User: Which surface does this nanobody cover on its target, an NADP-dependent malic enzyme-like protein from Gallionella?

Target sequence: MPHNHTAILYDHIRFLNSAMQTFQYQPTEQHRAALTATMKNYREAVSRGLAISRAIPPPLEPADNLSDYYRRELNEAMIQFKALPEDGWEALDRLTTGYIKAVQQGKIRP

Starting nanobody: DVQLVESGGGLVQPGGSLRLSCAASESGSLARFMAWYRQGPGEQRELVAVISSGGNTNYADSVKGRFTISRDNAKNMVYLLMSNLRPEDTAVYYCNRLSRGPWGQGTQVTVSS

The predicted pose of the binder on its target:
């Protein structure tokens, strides 16, 4: 079976959300590395797929806190990266780094 | 943040062409990524084409080679040139930022044999 392009996106959004929750709860180096690995795995999965995902992007949601802001922005950046990998990686990488720093600095709590 | 208005839809025979337009309302500007989506009868809305502010594009396999997305940043316009239209292209077409709502009214394209 060829790749299910919709499943690639939504599976990795779920993986990212889970890794973020784990890192926020307990910000160890192991959990930080797992979060980073989620992004690397997504990048690899996208590099194998050539077609645009048919998935509808989620509606724009208000961000009530910094954690929800990063989750929303990362999900959007994942969609952008899958649609245009050449133009999308920088934002995804920068948001991931910014999120990690925000958790490590105590700006985002469990 | 910015309102987008789609236009240019209509009734066309198979093999025909249409050019859809998407205008940012008021003084809003286009986002870095702009996209066309479509929703056919009884179907979920799907991404059709995307364009970045730098001009890079990508397309759904079902329309590649037939549709062309373009943008005019000075006029805050996005376009979708649809060629060699097929009945399966019948849908309401929406312009939006990639990964953001809200949705506009869309423009109906009907390809009837």
């Amino acid at each position: 079976m060829p790749h299910n392009h919709t499943a690639i996106l939504y599976d990795h959004i779920r993986f990212l959300n889970s890794a973020m929750q784990t890192f926020q709860y307990q910000p160890t180096e192991q959990h930080r590395a797992a979060l980073t690995a989620t992004m690397k795995n997504y990048r690899e999965a996208v590099s194998r797929g050539l077609a645009i995902s048919r998935a509808i992007p989620p509606p724009l949601e208000p961000a009530d806190n910094l954690s929800d802001y990063y989750r929303r922005e990362l999900n959007e950046a994942m969609i952008q990266f899958k649609a245009l990998p050449e133009d999308g990686w920088e934002a995804l990488d920068r948001l991931t780094t910014g999120y990690i720093k925000a958790v490590q600095q105590g700006k985002i709590r469990p | 943040d910015v309102q987008l208005v789609e236009s240019g839809g209509g009734l066309v025979q198979p093999g025909g062409s249409l050019r859809l337009s998407c205008a940012a309302s008021e003084s809003g500007s286009l986002a870095r990524f702009m996209a066309w989506y479509r929703q056919g009868p009884g179907e979920q809305r799907e991404l059709v084409a995307v364009i970045s502010s730098g001009g890079n594009t990508n397309y759904a396999d079902s329309v590649k080679g037939r549709f062309t997305i373009s943008r005019d940043n000075a006029k805050n316009m996005v376009y979708l040139l649809m060629s060699n239209l097929r009945p399966e292209d019948t849908a309401v077409y929406y312009c939006n930022r990639l990964s953001r709502g809200p949705w506009g009214q869309g423009t109906q394209v009907t390809v009837s044999s």

Reply: It covers a helical stretch carrying target E76, I79, Q80, A83 and D87, the adjoining L84, and a loop containing I52, R54 and I56. Numbering is sequential along each chain, not an antibody scheme. All structures and binding changes here are computed predictions rather than observations.

User: What happens with S to V at position 99 and R to F at position 100 of the binder?

Reply: Predicted binding is improved. In CDR3, S99 touches only target I79, whereas V99 also reaches L60 and E76. F100 rests on target I56, giving up the arginine's salt bridges to E73 and E76 but also its proximity to positively charged R72. Binder Y59 gains a backbone hydrogen bond to target I52. Added nonpolar contact may explain the gain, though neither change is isolated. This becomes the working design.

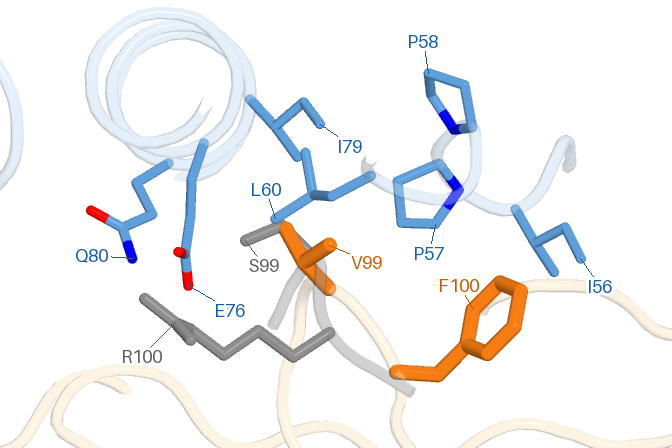
S to V at position 99 and R to F at position 100 near target I56, L60 and I79, with old side chains gray, new ones orange and target residues blue. In every panel, a dashed line is a polar contact in that particular model; only those that persist from model to model count as bonds in the text.

User: And N to E at position 56 with V to T at position 99?

Reply: The pair is predicted to destabilize the complex greatly, leaving no reliable pose. N56 in CDR2 hydrogen-bonds to target D87, which glutamate could repel. Threonine would put a hydroxyl beside nonpolar target L60 and I79.

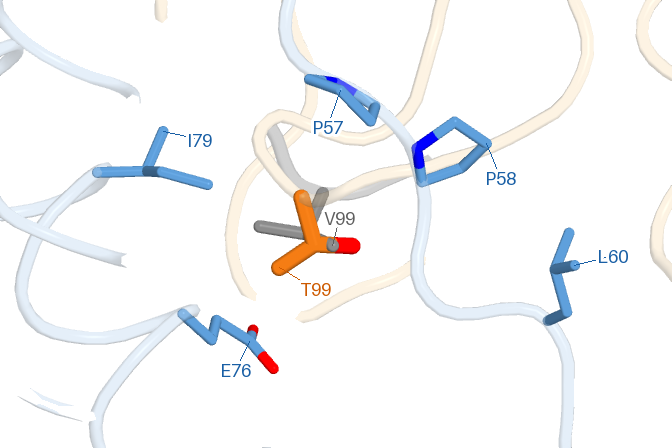
V to T at position 99, near target L60, E76 and I79.

User: What about S to T at position 52 and N to A at position 58?

Reply: Predicted binding is sharply reduced, and the placement is uncertain. Alanine cannot supply the side-chain hydrogen bond that N58 offers the backbone of target A83. Threonine's extra methyl might disturb the bond from S52 to target D87.

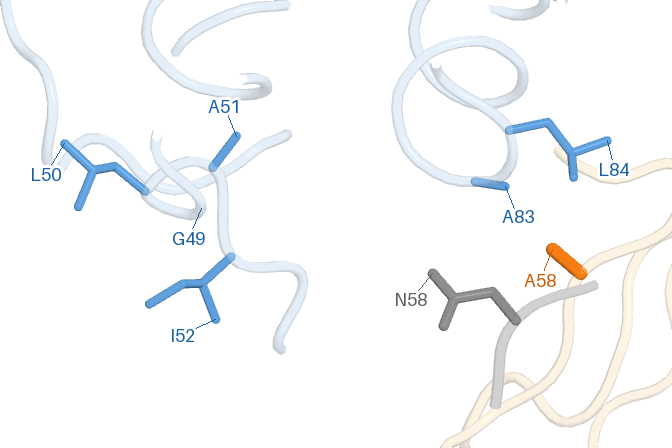
N to A at position 58, near target I52 and A83.

User: How about N to Q at position 56 and Y to G at position 59?

Reply: Predicted binding is reduced. The longer Q56 touches target L84 and D87 but loses the hydrogen bond to D87. G59 loses the backbone bond to target I52, perhaps because glycine loosens the strand.

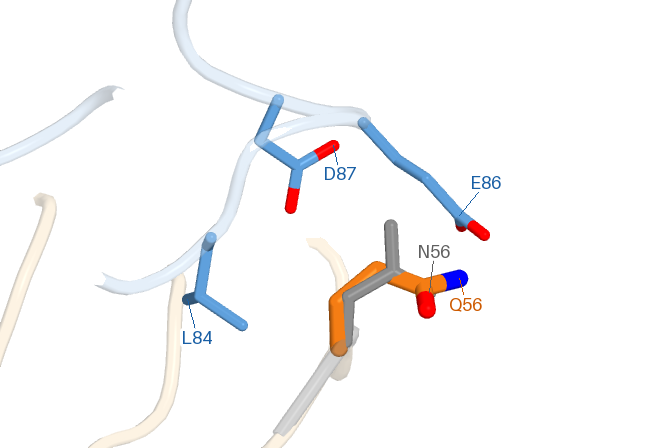
N to Q at position 56, near target L84, E86 and D87.

User: And F to V at position 33 with Y to W at position 59?

Reply: This mutant is predicted to destabilize the complex strongly. F33 in CDR1 spans target Q80, L84 and D87, while valine reaches only L84. W59 merely grazes target I52, without the backbone bond. Contacts gained elsewhere apparently do not compensate.

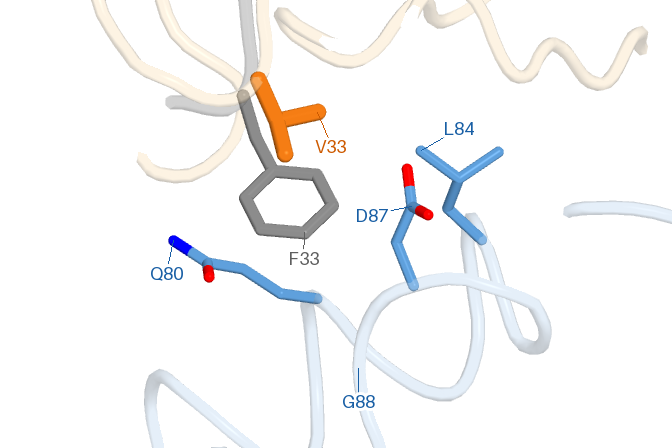
F to V at position 33, near target Q80, L84 and D87.

User: What do N to S at position 56 and V to W at position 99 do?

Reply: They greatly reduce predicted binding, and no dependable arrangement emerges. Serine may fall short of target D87, and tryptophan may be too large for valine's place against target I79.

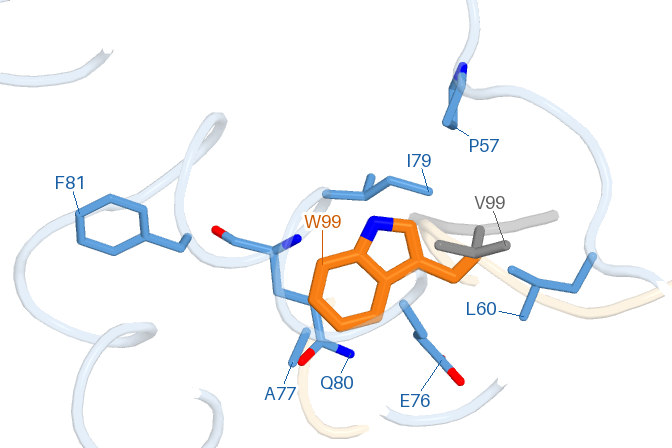
V to W at position 99, laid onto the earlier design's pose, near target E76 and I79.

User: What about Y to L at position 59 and L to V at position 98?

Reply: Predicted binding is much reduced, with the geometry unresolved. L98 lies against target I79, Q80 and A83, which the shorter valine may struggle to reach. Y59 bonds through its backbone, so the effect of replacing its ring is unclear.

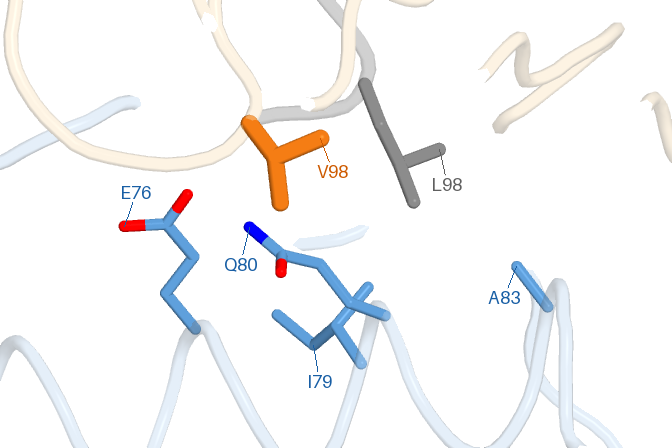
L to V at position 98, near target I79, Q80 and A83.

User: And L to I at position 98 with F to W at position 100?

Reply: A large destabilization is predicted, without a trustworthy pose. Both side chains stay hydrophobic, so shape may matter: isoleucine branches earlier beside the target helix, and tryptophan needs more room by target I56.

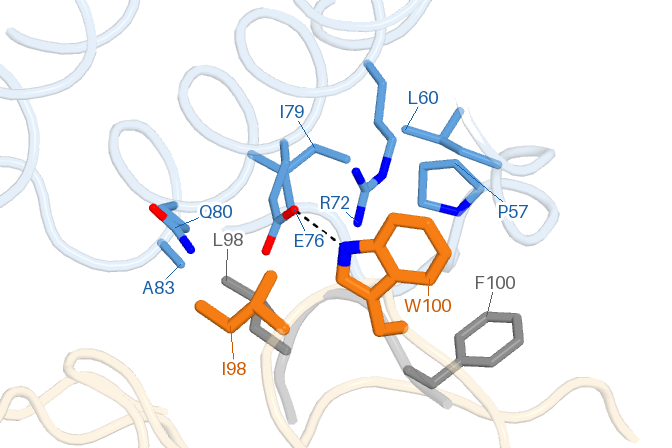
L to I at position 98 and F to W at position 100, near target P57, L60 and I79.

User: How do N to D at position 58 and L to M at position 98 fare?

Reply: Predicted binding is greatly reduced, and the new contacts are uncertain. Aspartate cannot donate asparagine's hydrogen bond to the backbone of target A83. Flexible methionine may fit the helix less snugly than leucine.

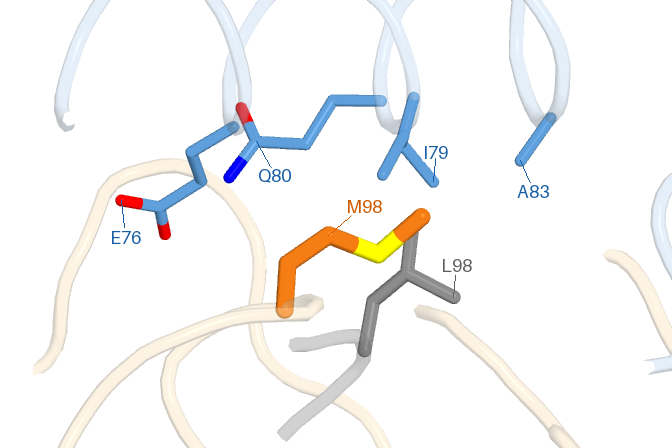
L to M at position 98, near target I79, Q80 and A83.

User: What about A to P at position 31 and R to K at position 32?

Reply: Together they are predicted to stabilize the complex. In the working design R32 sits near positively charged target R94, whereas K32 hydrogen-bonds to the backbone of target D87. Position 31 has no steady contact either way, though proline might stiffen CDR1.

Elsewhere, binder L47 gains target I56, binder A60 gains target I52, and V99 trades target L60 for P59. Binder Y37 loses target I56, and Y59 loses its backbone bond. Relief of repulsion may contribute, but the credit belongs to the pair, and both join the working design.

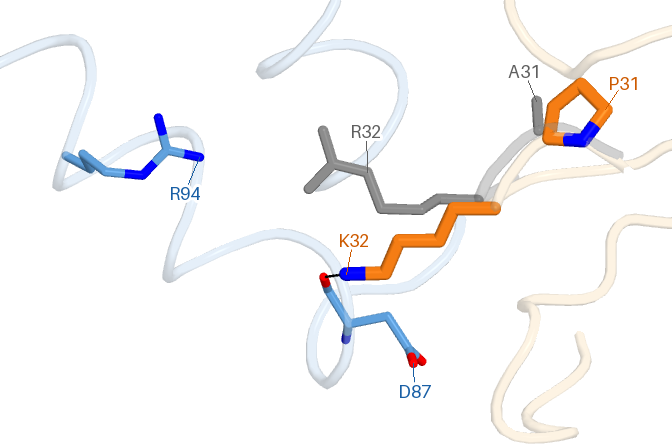
A to P at position 31 and R to K at position 32, with target D87 and R94.

User: And F to W at position 33 with L to G at position 98?

Reply: Predicted binding is severely reduced, with no convincing placement. Glycine removes the side chain that meets target I79 and Q80, while tryptophan may crowd phenylalanine's site by target L84.

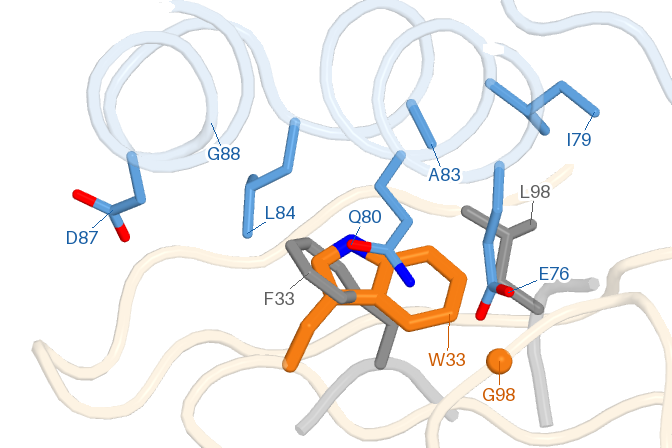
F to W at position 33 and L to G at position 98, near target I79, Q80 and L84.

User: What do N to S at position 56 and V to W at position 99 do in this working design?

Reply: Again they are predicted to destabilize the complex greatly, leaving the pose in doubt. N56 now hydrogen-bonds to target E86 and D87, and V99 fits against target P59, E76 and I79. Lost reach and excess bulk remain plausible causes.

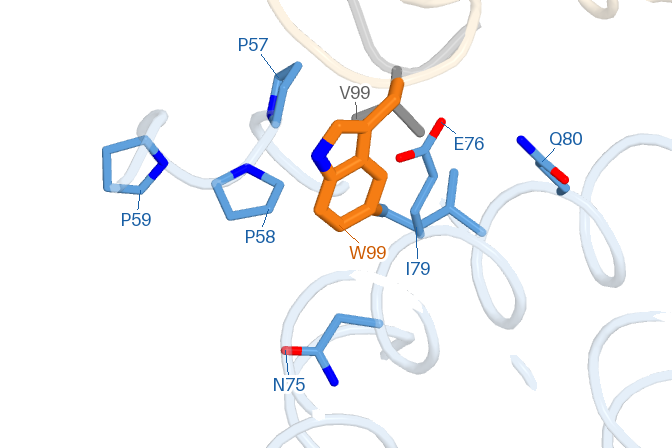
V to W at position 99, near target P59, E76 and I79.

User: How about F to H at position 33 and F to V at position 100?

Reply: Predicted binding is sharply reduced. H33 keeps target Q80 but loses L84 and D87. V100 keeps target I56 but loses P57, P58 and P59, prolines whose rings generally pair well with aromatics. K32 also loses its hydrogen bond. The smaller side chains seem to cover too little.

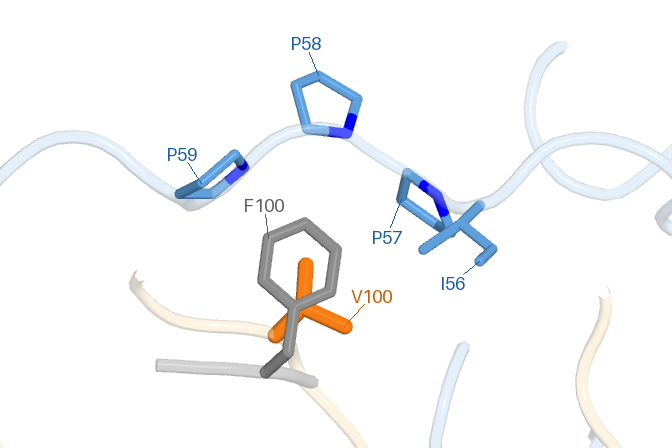
F to V at position 100, near target I56 and P57 to P59.

User: And F to D at position 33 with V to E at position 99?

Reply: Strong destabilization is predicted, with no settled arrangement. Acids replace nonpolar side chains beside target D87 and E76, probably adding repulsion as well as losing packing.

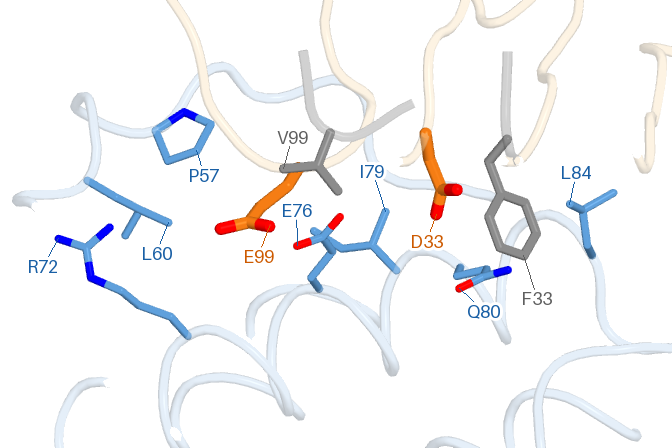
F to D at position 33 and V to E at position 99, near target E76, I79 and L84.

User: What about S to R at position 52 and V to W at position 99?

Reply: Predicted binding is greatly reduced, and the structure is unreliable. Arginine could in principle pair with target D87, but may not fit where serine does. The tryptophan, also present in earlier destabilizing pairs, could be responsible instead.

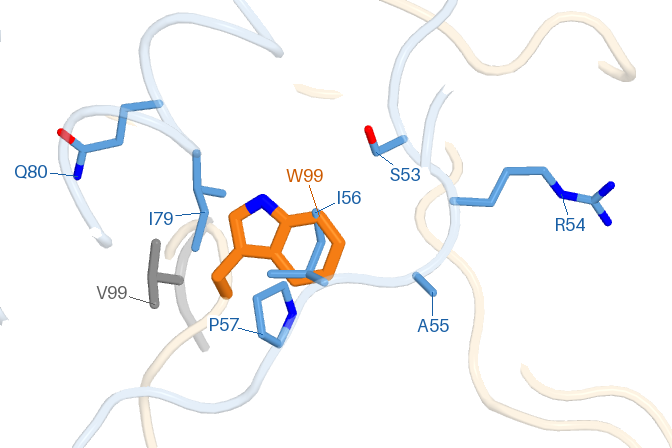
V to W at position 99, laid onto the earlier design's pose, near target I56, P57 and I79.

User: How do F to L at position 33 and S to M at position 52 fare?

Reply: They are predicted to destabilize the complex severely, with no clear docking position. Methionine lacks serine's hydroxyl for bonding to target D87, and leucine may cover target Q80 and L84 less fully than a ring.

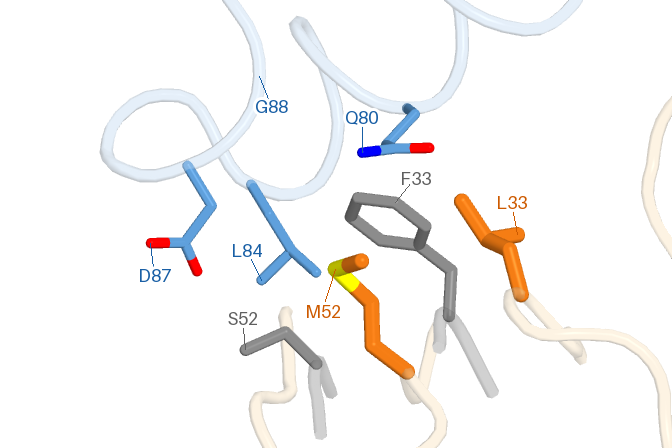
F to L at position 33 and S to M at position 52, near target Q80, L84 and D87.

User: And S to D at position 52 with F to K at position 100?

Reply: Predicted binding is much reduced, and contacts cannot be assigned confidently. Aspartate would face the like charge of target D87, while lysine removes the ring lying along the target's prolines.

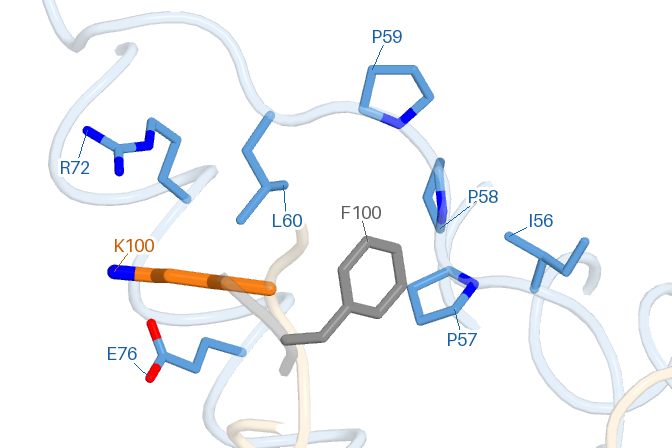
F to K at position 100, near target I56, P57 to P59 and R72.

User: What about N to K at position 56 and T to W at position 57?

Reply: A large reduction in binding is predicted, with no credible pose. Lysine complements target E86 and D87 in charge but may miss asparagine's hydrogen-bond geometry. T57 only brushes target L84, so its contacts say little about tryptophan's effect.

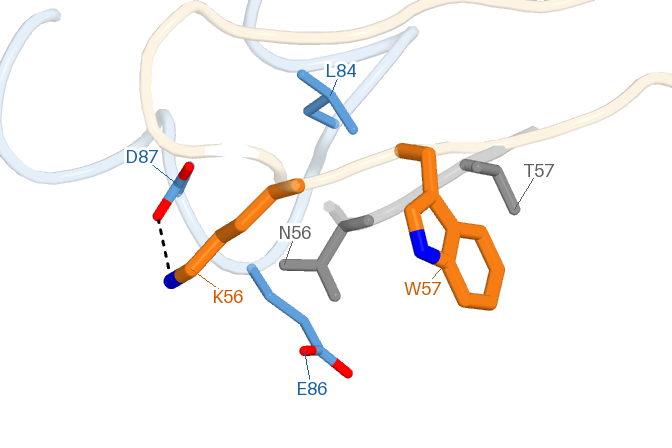
N to K at position 56 and T to W at position 57, near target L84, E86 and D87.

User: And Y to F at position 59 with R to L at position 97?

Reply: This mutant is predicted to destabilize the complex greatly. L97 removes a positive charge near target R72 but makes no steady contact, and F59 grazes target I52 as tyrosine does. These local contacts do not explain the result. A wider shift might: despite gains elsewhere, binder L47, A60 and L98 lose target I56, I52 and I79, respectively.

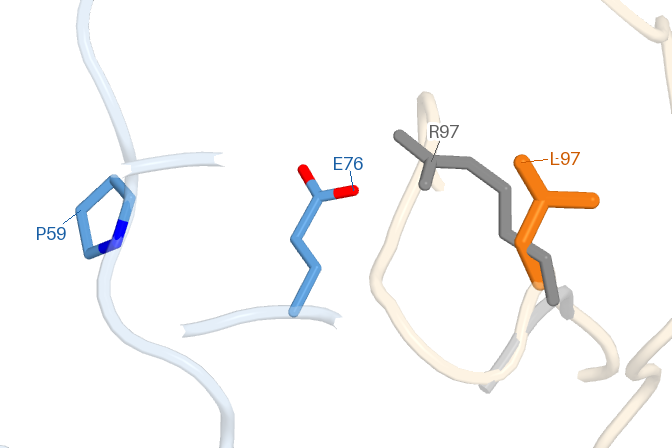
R to L at position 97, with target P59 and E76.

User: Which design comes out best overall?

Reply: The working design, carrying A to P at position 31, R to K at position 32, S to V at position 99 and R to F at position 100. Its predicted binding is greatly improved over the start, with moderate confidence in the modelled interface.

Final sequence: DVQLVESGGGLVQPGGSLRLSCAASESGSLPKFMAWYRQGPGEQRELVAVISSGGNTNYADSVKGRFTISRDNAKNMVYLLMSNLRPEDTAVYYCNRLVFGPWGQGTQVTVSS

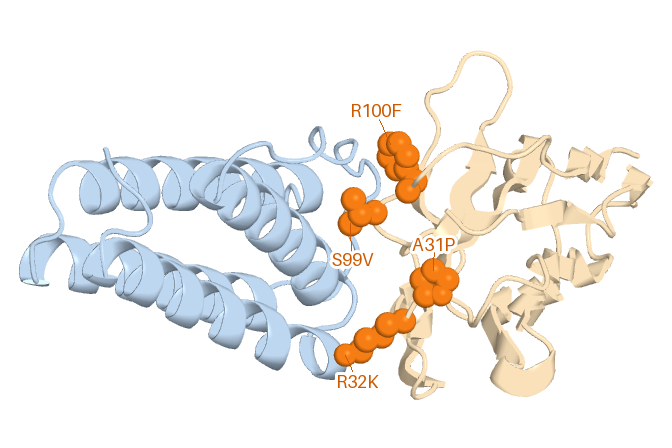
The whole final complex, with the target pale blue, the binder pale orange and side chains that differ from the start as orange spheres.

User: What does this target want from a binder?

Reply: The predictions favor closely fitting nonpolar side chains in CDR3: L98 and V99 against target I79, and aromatic F100 along target I56 to P59. They also favor F33 across target Q80, L84 and D87. Around that aspartate, they favor small, neutral hydrogen-bond donors at binder S52 and N56, with K32, alongside P31, reaching its backbone. Binder N58 bonds to the backbone of target L50 and A83, while framework E46 and L47 hold target R54.

Because the changes come in pairs, individual preferences are inferences. The predictions argue against acids facing target D87 or E76, extra bulk at binder positions 52 and 99, and shrinking or reshaping binder F33, L98 and F100.